# Substitutions in an antibody Fv against a nuclear transport factor 2 family protein

The target was a nuclear transport factor 2 family protein from Actinomycetes.

Target sequence: MCEGSGTVSVLDELVRMETEGWQALTTPSGADYYDEHLTANAMMAFPFGVMGREEAVESLRAGDPWASFEISEPQVVELTDDSAILVYRASAQREGAPAYTAVMTSVFVREDGRWLLAFHQQSPT

Starting Fv, numbered sequentially along each chain: VH: EVKLEESGGGLVQPGGSMKLSCVASRFTSDNYSYNWVRQSPEKGLEWVAQINRKSLNYATHYAESVKGRFTISRDDSKSSVYLQMNNLRAEDTGIYYCTGNGHANWGQGTLVTVSA VL: DIVMTQAAPSVPVTPGESVSISCRSSKSLVSFFMEDNLYWFLQRPGQSPQLLIYRASYRASGVPDRFSGSGSGTAFTLRISRVEAEDVGVYYCMQSLYRPHTFGAGTKLELK

Structure prediction before any mutation:
């Protein structure tokens, strides 16, 4: 029982983290958020290959911010006390474009008491 | 559908100044980012400047070739976007388009000629 | 700056033919969110550019289905099937993933 007692579940923590990331991606400061919240060895997997930490931050820093987003159906798989997988549905829209929808997989690890994003993959729907 | 109309172009001497205007219709302008793109025979289409929507704090961005000389601004109460151009050079000559909605919408363009 | 290269400056065409126009970028245009931020525009004589294709392969509203886009990463193609006289003009590719937004030099479609 996590609610009502003042404790926060891992699911709630990671949903807050991911929501903060998406909120940052709607602003000019989105890349700065991930520059601070990615692990040193973070990677993102795509059909075209792997994007490392520096390429991911560069891609986010140079691009236009999202106009809006929505997160739904979050689920967590706790691997260890210091690692977990968050899976959720995202819907996001660029100015002048149809919404992008995908199932998102984010792997978090705890380093020095902080959750950091270690791995990310998207399955477009 | 947004409609964009540019005005303010004309003939100007090198080193002179000029201000372009773009009026947007059919949308609330504070939820819309705008760009200026220019076109010349020598350089083709060239992005010049962007001003973001209100929720992005109206952040501005400039092509390196115009930084320090050009200023993009907007007045949402008039649904208008402006480009103040100072210290104009011959290479600034071209047709200037106002664009919005991720470059989905373009005005008709206004001609700027920088010539002695 | 990302360089957008359209190798063919012009393509002569007979009405009814199909043609392809190529565009290459100096850097992958695939974003963190698996979008190819590649756009195609048509500028007809005396007109401003008109959006044809966004995100490499999606037709803009009102664009006929004889226009199609393909490619990913650094190599992109615009195909025009059954070319009509009204398709004459200059076709530009553009990337908007990185600032400055950059355009190709254009490929002029001319009637034979």
């Amino acid at each position: 029982m996590c609610e009502g007692s003042g404790t926060v579940s891992v699911l709630d923590e990671l949903v807050r983290m991911e929501t903060e990331g998406w909120q940052a991606l709607t602003t000019p400061s989105g890349a700065d958020y991930y520059d601070e919240h990615l692990t040193a060895n973070a990677m993102m997997a795509f059909p075209f290959g792997v994007m490392g930490r520096e390429e991911a931050v560069e891609s986010l820093r140079a691009g236009d911010p999202w106009a809006s987003f929505e997160i739904s159906e979050p689920q967590v798989v706790e691997l260890t006390d210091d690692s977990a997988i968050l899976v959720y549905r995202a819907s996001a829209q660029r100015e002048g474009a149809p919404a992008y929808t995908a199932v998102m997989t984010s792997v978090f690890v705890r380093e020095d008491g902080r959750w950091l994003l270690a791995f990310h993959q998207q399955s477009p729907t | 559908e947004v409609k964009l109309e540019e005005s303010g172009g004309g003939l100007v001497q090198p080193g002179g100044s000029m201000k372009l205007s773009c009026v947007a219709s059919r949308f609330t302008s504070d939820n819309y980012s705008y760009n200026w793109v220019r076109q010349s025979p020598e350089k083709g289409l060239e992005w010049v400047a962007q001003i973001n929507r209100k929720s992005l704090n109206y952040a501005t961005h400039y092509a390196e070739s115009v930084k320090g000389r050009f200023t993009i601004s907007r007045d949402d109460s008039k649904s208008s976007v402006y480009l103040q151009m100072n210290n104009l050079r011959a290479e600034d000559t071209g047709i200037y388009y106002c664009t919005g909605n991720g470059h989905a919408n373009w005005g008709q363009g206004t001609l700027v000629t920088v010539s002695a | 700056d990302i360089v957008m290269t359209q190798a063919a400056p012009s393509v002569p065409v007979t009405p009814g033919e199909s043609v392809s126009i190529s565009c290459r970028s100096s850097k992958s245009l695939v974003s963190f969110f698996m979008e190819d931020n590649l756009y195609w525009f048509l500028q007809r004589p005396g007109q401003s550019p008109q959006l044809l294709i966004y995100r490499a392969s999606y037709r803009a509203s009102g664009v006929p289905d004889r226009f199609s886009g393909s490619g990913s990463g650094t190599a992109f193609t615009l195909r025009i099937s059954r070319v009509e006289a009204e398709d004459v003009g200059v076709y530009y590719c553009m990337q908007s993933l990185y600032r400055p937004h950059t355009f190709g030099a254009g490929t002029k479609l001319e009637l034979k």

All structures and effects on binding were computational predictions, not measurements.

## Light Phe32Ile

Light Phe32, in CDR-L1, packed against target Met44, Ala56, Leu60 and His120, with backbone hydrogen bonds to Ser59 and Gln122. Isoleucine was predicted to leave complex formation about unchanged and was not kept. It lost target His120 and the Ser59 bond but retained the hydrophobic partners, which apparently did not require a ring.

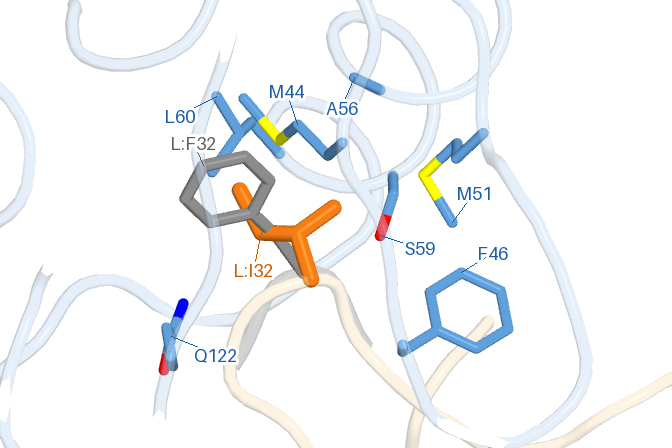
Light Phe32Ile (old side chain gray, new orange) is shown with target Met44, Ala56 and Leu60 (blue). In every panel, a dashed line is a polar contact in that particular model; some don't hold up in repeat predictions, and the text doesn't count them.

## Light Phe32Leu

Leucine next replaced the same phenylalanine. The swap was expected to give an equally good binder, so the starting design remained the incumbent. Leucine held target Met44, Ala56 and Leu60 and reached Met51, again suggesting that hydrophobic bulk sufficed.

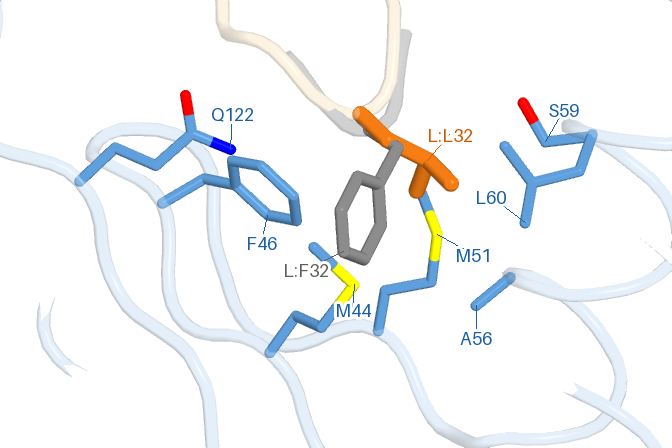
Light Phe32Leu is shown with target Met44, Met51 and Leu60.

## Heavy Asn52Tyr

Heavy Asn52, in CDR-H2, had no consistent target contact. The tyrosine mutant looked like an improvement in the predictions and became the incumbent. Tyrosine packed against target Asp64 and Pro65 and hydrogen-bonded to Asp64, probably because its longer, hydroxyl-tipped side chain spanned a gap that asparagine could not.

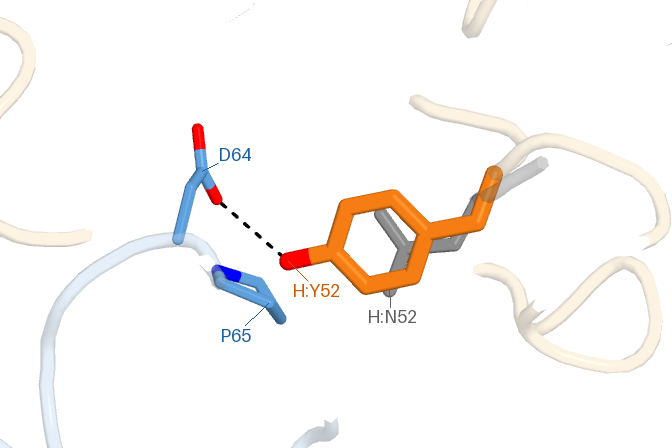
Heavy Asn52Tyr is shown with target Asp64 and Pro65.

## Light Ser31Gln

Light Ser31, in CDR-L1, only grazed target Phe46 and Arg94. Glutamine was predicted to favor complex formation and was carried forward. It lay against target Ser59 and Leu60 and hydrogen-bonded to Arg94, while neighboring loop contacts rearranged. Greater reach with a polar tip was the likely benefit.

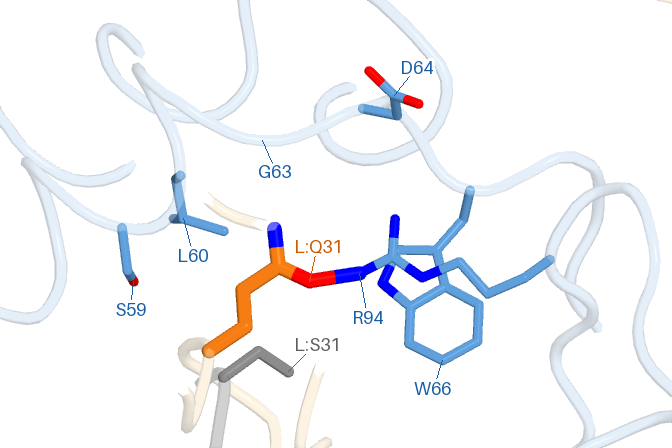
Light Ser31Gln is shown with target Ser59, Leu60 and Arg94.

## Light Val30Leu, Phe32Tyr and Met34Gly

In CDR-L1, light Val30 touched target Phe46, Phe48 and Met51, light Phe32 occupied the hydrophobic site around Met44, and light Met34 brushed Phe46, Tyr100 and Gln122. The three substitutions were expected to yield a weaker binder and were discarded. Light Leu30 lacked target Phe48, and light Tyr32 lacked Leu38, Met51 and Leu117. A buried hydroxyl or a glycine-loosened loop might have been responsible, but neither was isolated.

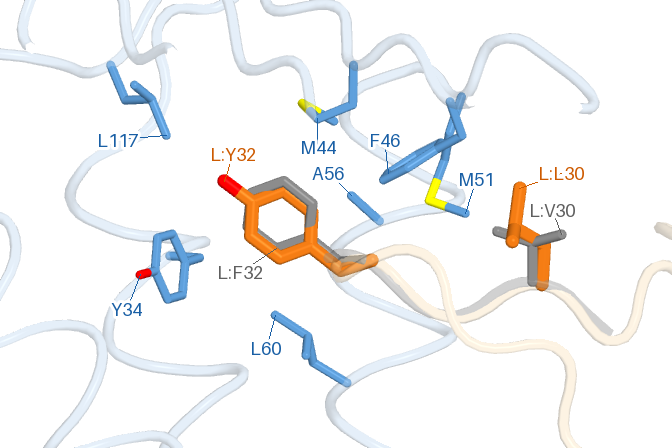
Light Phe32Tyr and Val30Leu are shown with target Met44, Phe46 and Met51.

## Light Phe33Ser

Light Phe33, in CDR-L1, packed against target Trp22, Leu25, Tyr34 and His120, and its backbone bonded to Gln122. The serine mutant appeared computationally to be a step backward and was dropped. Serine touched only target Trp66, probably being too small and polar to fill this largely aromatic site.

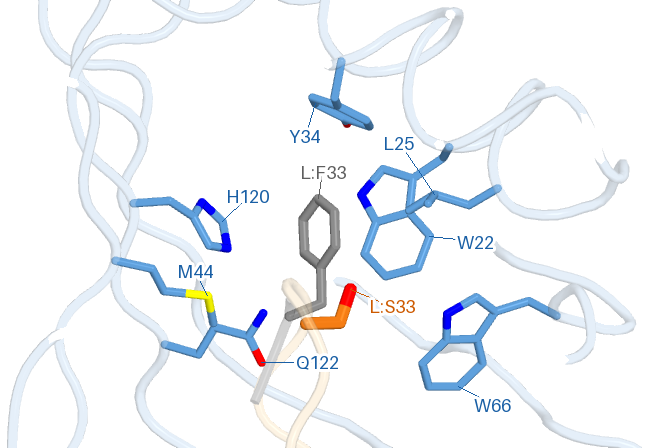
Light Phe33Ser is shown with target Trp22, Leu25, Tyr34 and Trp66.

## Heavy Leu56Ile with light Phe32Ile and Phe33Asn

Heavy Leu56, in CDR-H2, rested on target Pro65, while the two light phenylalanines filled their hydrophobic sites. The combination was predicted to disfavor complex formation strongly and was rejected. No reliable bound structure emerged. Loss of light Phe33 was a plausible cause, given the serine result and the earlier tolerance of light Ile32, but the effects could not be separated.

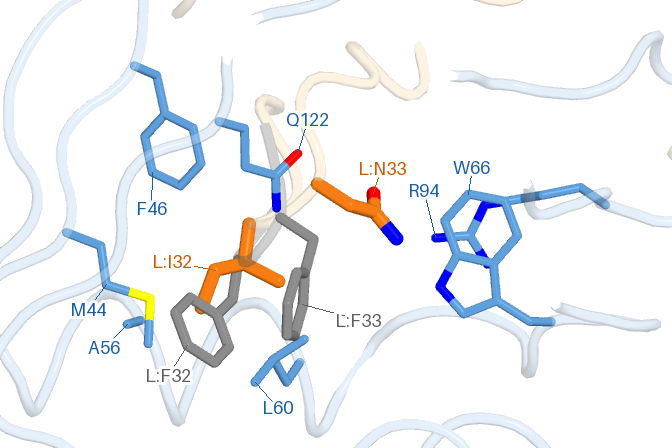
Light Phe32Ile and Phe33Asn are shown with target Met44, Leu60 and Trp66.

## Light Arg55Trp

Light Arg55, in CDR-L2, packed against target Tyr100. Swapping in tryptophan was expected to make a stronger binder, and this mutant became the incumbent. The indole kept target Tyr100 and added Arg94 and Ala97. A broad, neutral ring probably suited this loop better than a positive charge near Arg94.

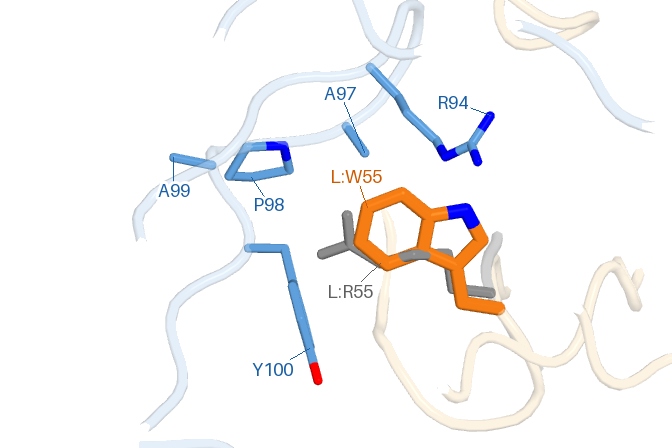
Light Arg55Trp is shown with target Arg94, Ala97 and Tyr100.

## Light Ala56Leu

Light Ala56, in CDR-L2, made no lasting target contact. The leucine mutant was modelled as a setback and was not retained. Leucine did not engage the target either, and the contacts did not explain the decline.

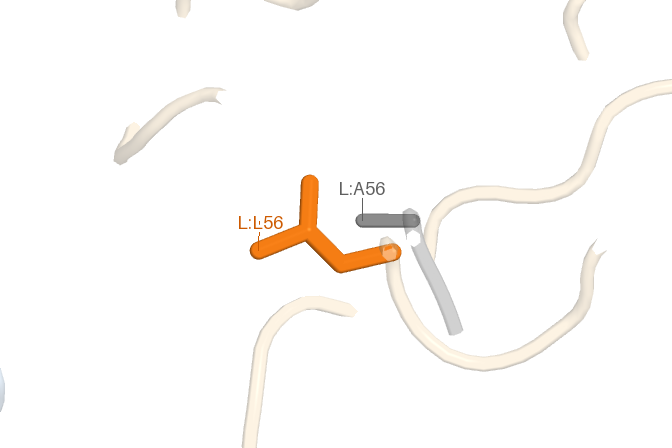
Light Ala56Leu is shown, with no target residue near enough to draw.

## Light Lys27Gln

Light Lys27, in CDR-L1, formed a salt bridge with target Glu58. Glutamine was predicted to disfavor complex formation markedly and was rejected. It found no stable partner, and contacts gained elsewhere did not compensate, suggesting that the charge pair anchored the loop.

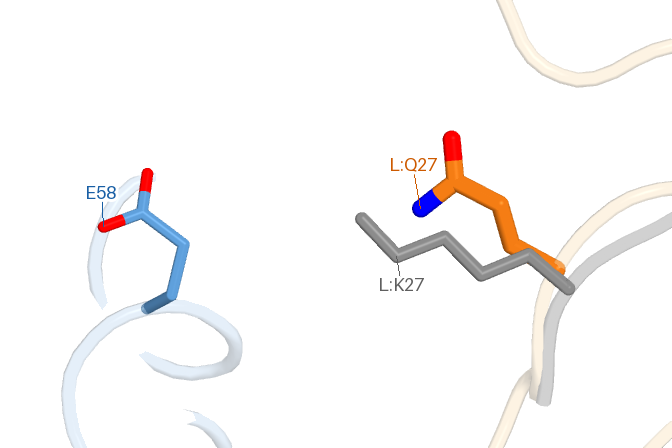
Light Lys27Gln is shown with target Glu58.

## Light Asp36Ile

Light Asp36, in CDR-L1, had no regular target partner. With isoleucine, the Fv was expected to bind about equally well, and the incumbent stood. Isoleucine packed against target Phe48, but light Gln31 lost its hydrogen bond to target Arg94, possibly offsetting the gain.

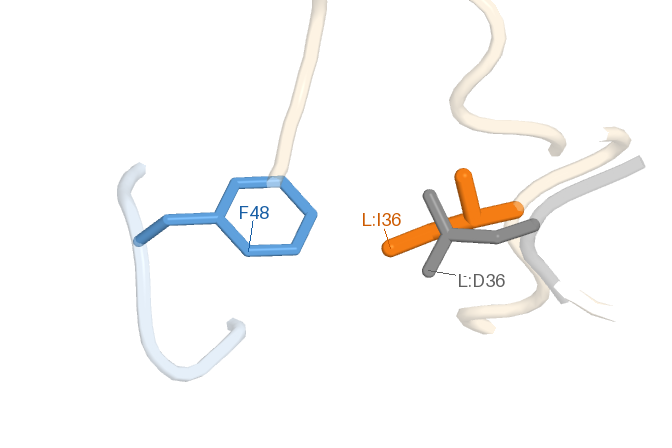
Light Asp36Ile is shown with target Phe48.

## Heavy Arg53Phe

Heavy Arg53, in CDR-H2, formed a salt bridge with target Glu95. The phenylalanine mutant looked like a large step backward in the predictions and was discarded. The ring merely lay against target Glu95, which also lost a hydrogen bond from heavy Ser33. The carboxylate was probably left short of polar partners.

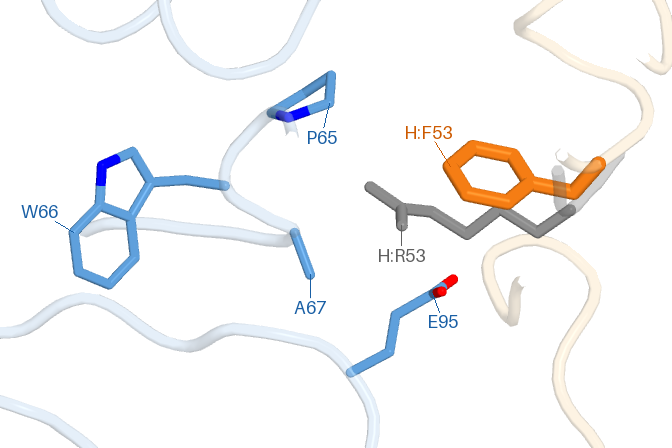
Heavy Arg53Phe is shown with target Trp66, Ala67 and Glu95.

## Heavy Gly102Arg

Heavy Gly102, in CDR-H3, made only slight contact with target Glu95. Arginine was predicted to disfavor complex formation and was not kept. It pressed against target Arg94, and heavy Asn101 shifted its hydrogen bond from the target Gly96 backbone to that of Glu95. Repulsion between like charges was the likely penalty.

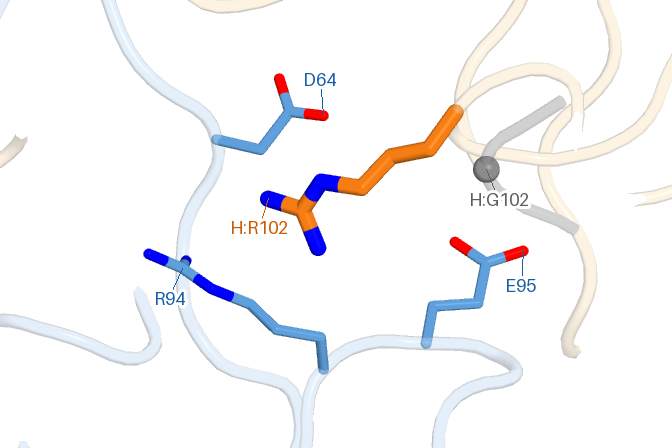
Heavy Gly102Arg is shown with target Asp64, Arg94 and Glu95.

## Light Ser28Asn

Light Ser28, in CDR-L1, skimmed target Glu55. Asparagine was expected to leave binding about as strong, so serine stayed. The amide hydrogen-bonded to target Glu55 and touched Phe48, while light Ser72 lost Phe48. The new bond may have offered little over hydration by water.

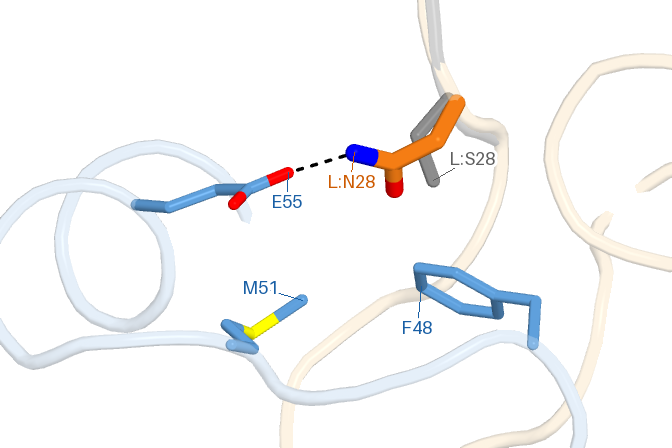
Light Ser28Asn is shown with target Phe48, Met51 and Glu55.

## Heavy Leu56Asp

Heavy Leu56 lay against target Pro28 and Pro65. The aspartate mutant was modelled as a major setback and was rejected. Aspartate kept only target Pro28, and the salt bridge between heavy Arg53 and target Glu95 disappeared. A carboxylate probably suited the nonpolar prolines poorly and may have disturbed the nearby arginine.

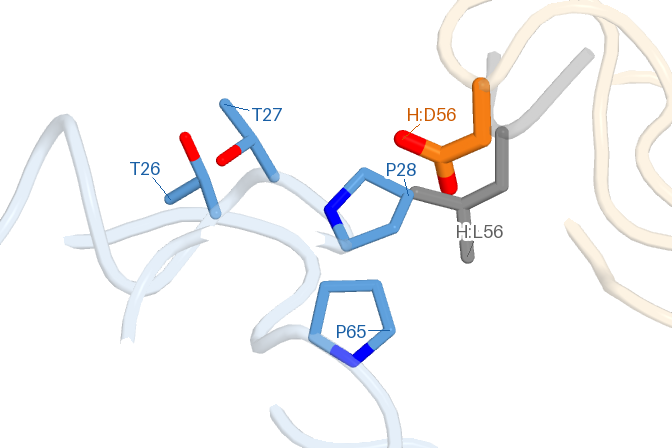
Heavy Leu56Asp is shown with target Pro28 and Pro65.

## Heavy Asn101Arg with light Val30Leu and Asp36Ile

Heavy Asn101, in CDR-H3, hydrogen-bonded to the target Gly96 backbone, light Val30 touched target Phe46 and Met51, and light Asp36 had no consistent partner. Together, the substitutions were predicted to favor complex formation, and all were kept. Heavy Arg101 packed against target Gly96, and light Leu30 and Ile36 both met target Phe48. Light Ser28 gained a bond to target Glu55, while light Gln31 lost Ser59 and Arg94. Covering Phe48 may have helped, but no single substitution could be credited: light Ile36 had been neutral alone, and the others were never tested singly.

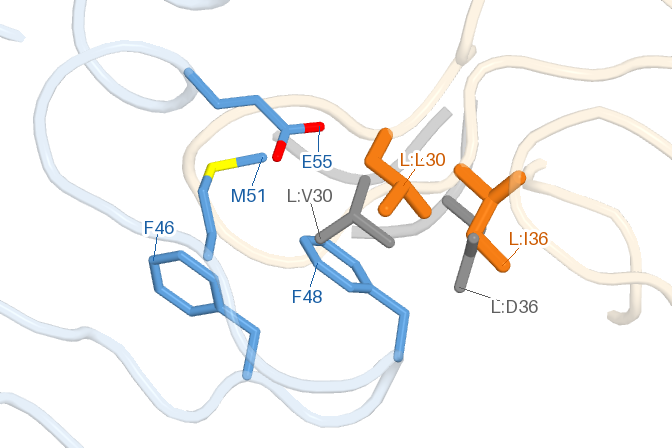
Light Val30Leu and Asp36Ile are shown with target Phe46, Phe48 and Met51.

## Final design and target preferences

This last mutant was the best overall, with a confidently modelled interface and a large predicted improvement over the start. It carried heavy Asn52Tyr and Asn101Arg and light Val30Leu, Ser31Gln, Asp36Ile and Arg55Trp.

Final sequence: VH: EVKLEESGGGLVQPGGSMKLSCVASRFTSDNYSYNWVRQSPEKGLEWVAQIYRKSLNYATHYAESVKGRFTISRDDSKSSVYLQMNNLRAEDTGIYYCTGRGHANWGQGTLVTVSA VL: DIVMTQAAPSVPVTPGESVSISCRSSKSLLQFFMEINLYWFLQRPGQSPQLLIYWASYRASGVPDRFSGSGSGTAFTLRISRVEAEDVGVYYCMQSLYRPHTFGAGTKLELK

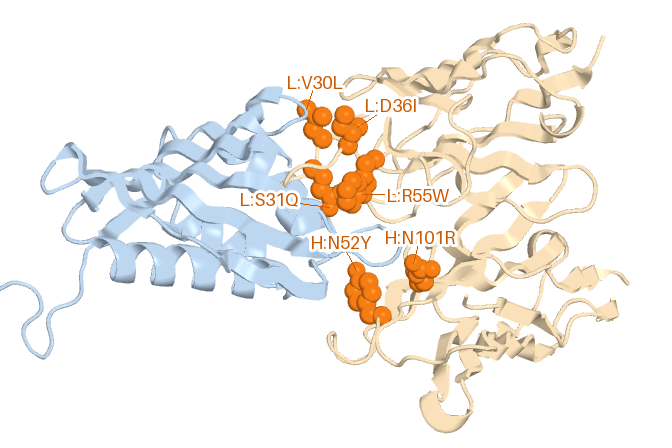
The final complex is shown with the target pale blue, the binder pale orange and substituted side chains as orange spheres.

The predictions favored a hydrophobic CDR-L1 tip, with phenylalanine at light 33 against target Trp22 and Leu25. Light 32, against target Met44, Ala56 and Leu60, accepted phenylalanine, leucine or isoleucine in the starting design. Two charge pairs appeared essential: light Lys27 with target Glu58, and heavy Arg53 with target Glu95.

Around these anchors, the predictions favored tyrosine at heavy 52 for target Asp64, tryptophan at light 55 for the target Arg94–Ala97 loop, and leucine at heavy 56 for target Pro65. Glutamine at light 31 helped when introduced, although its contacts did not persist. Aliphatic residues at light 30 and 36 and arginine at heavy 101 were favored only as a set.

The changes to avoid, by these predictions, were breaking either charge pair, placing a small polar residue at light 33 or an acid at heavy 56, enlarging light Ala56 to leucine, and putting a positive charge at heavy 102 beside target Arg94.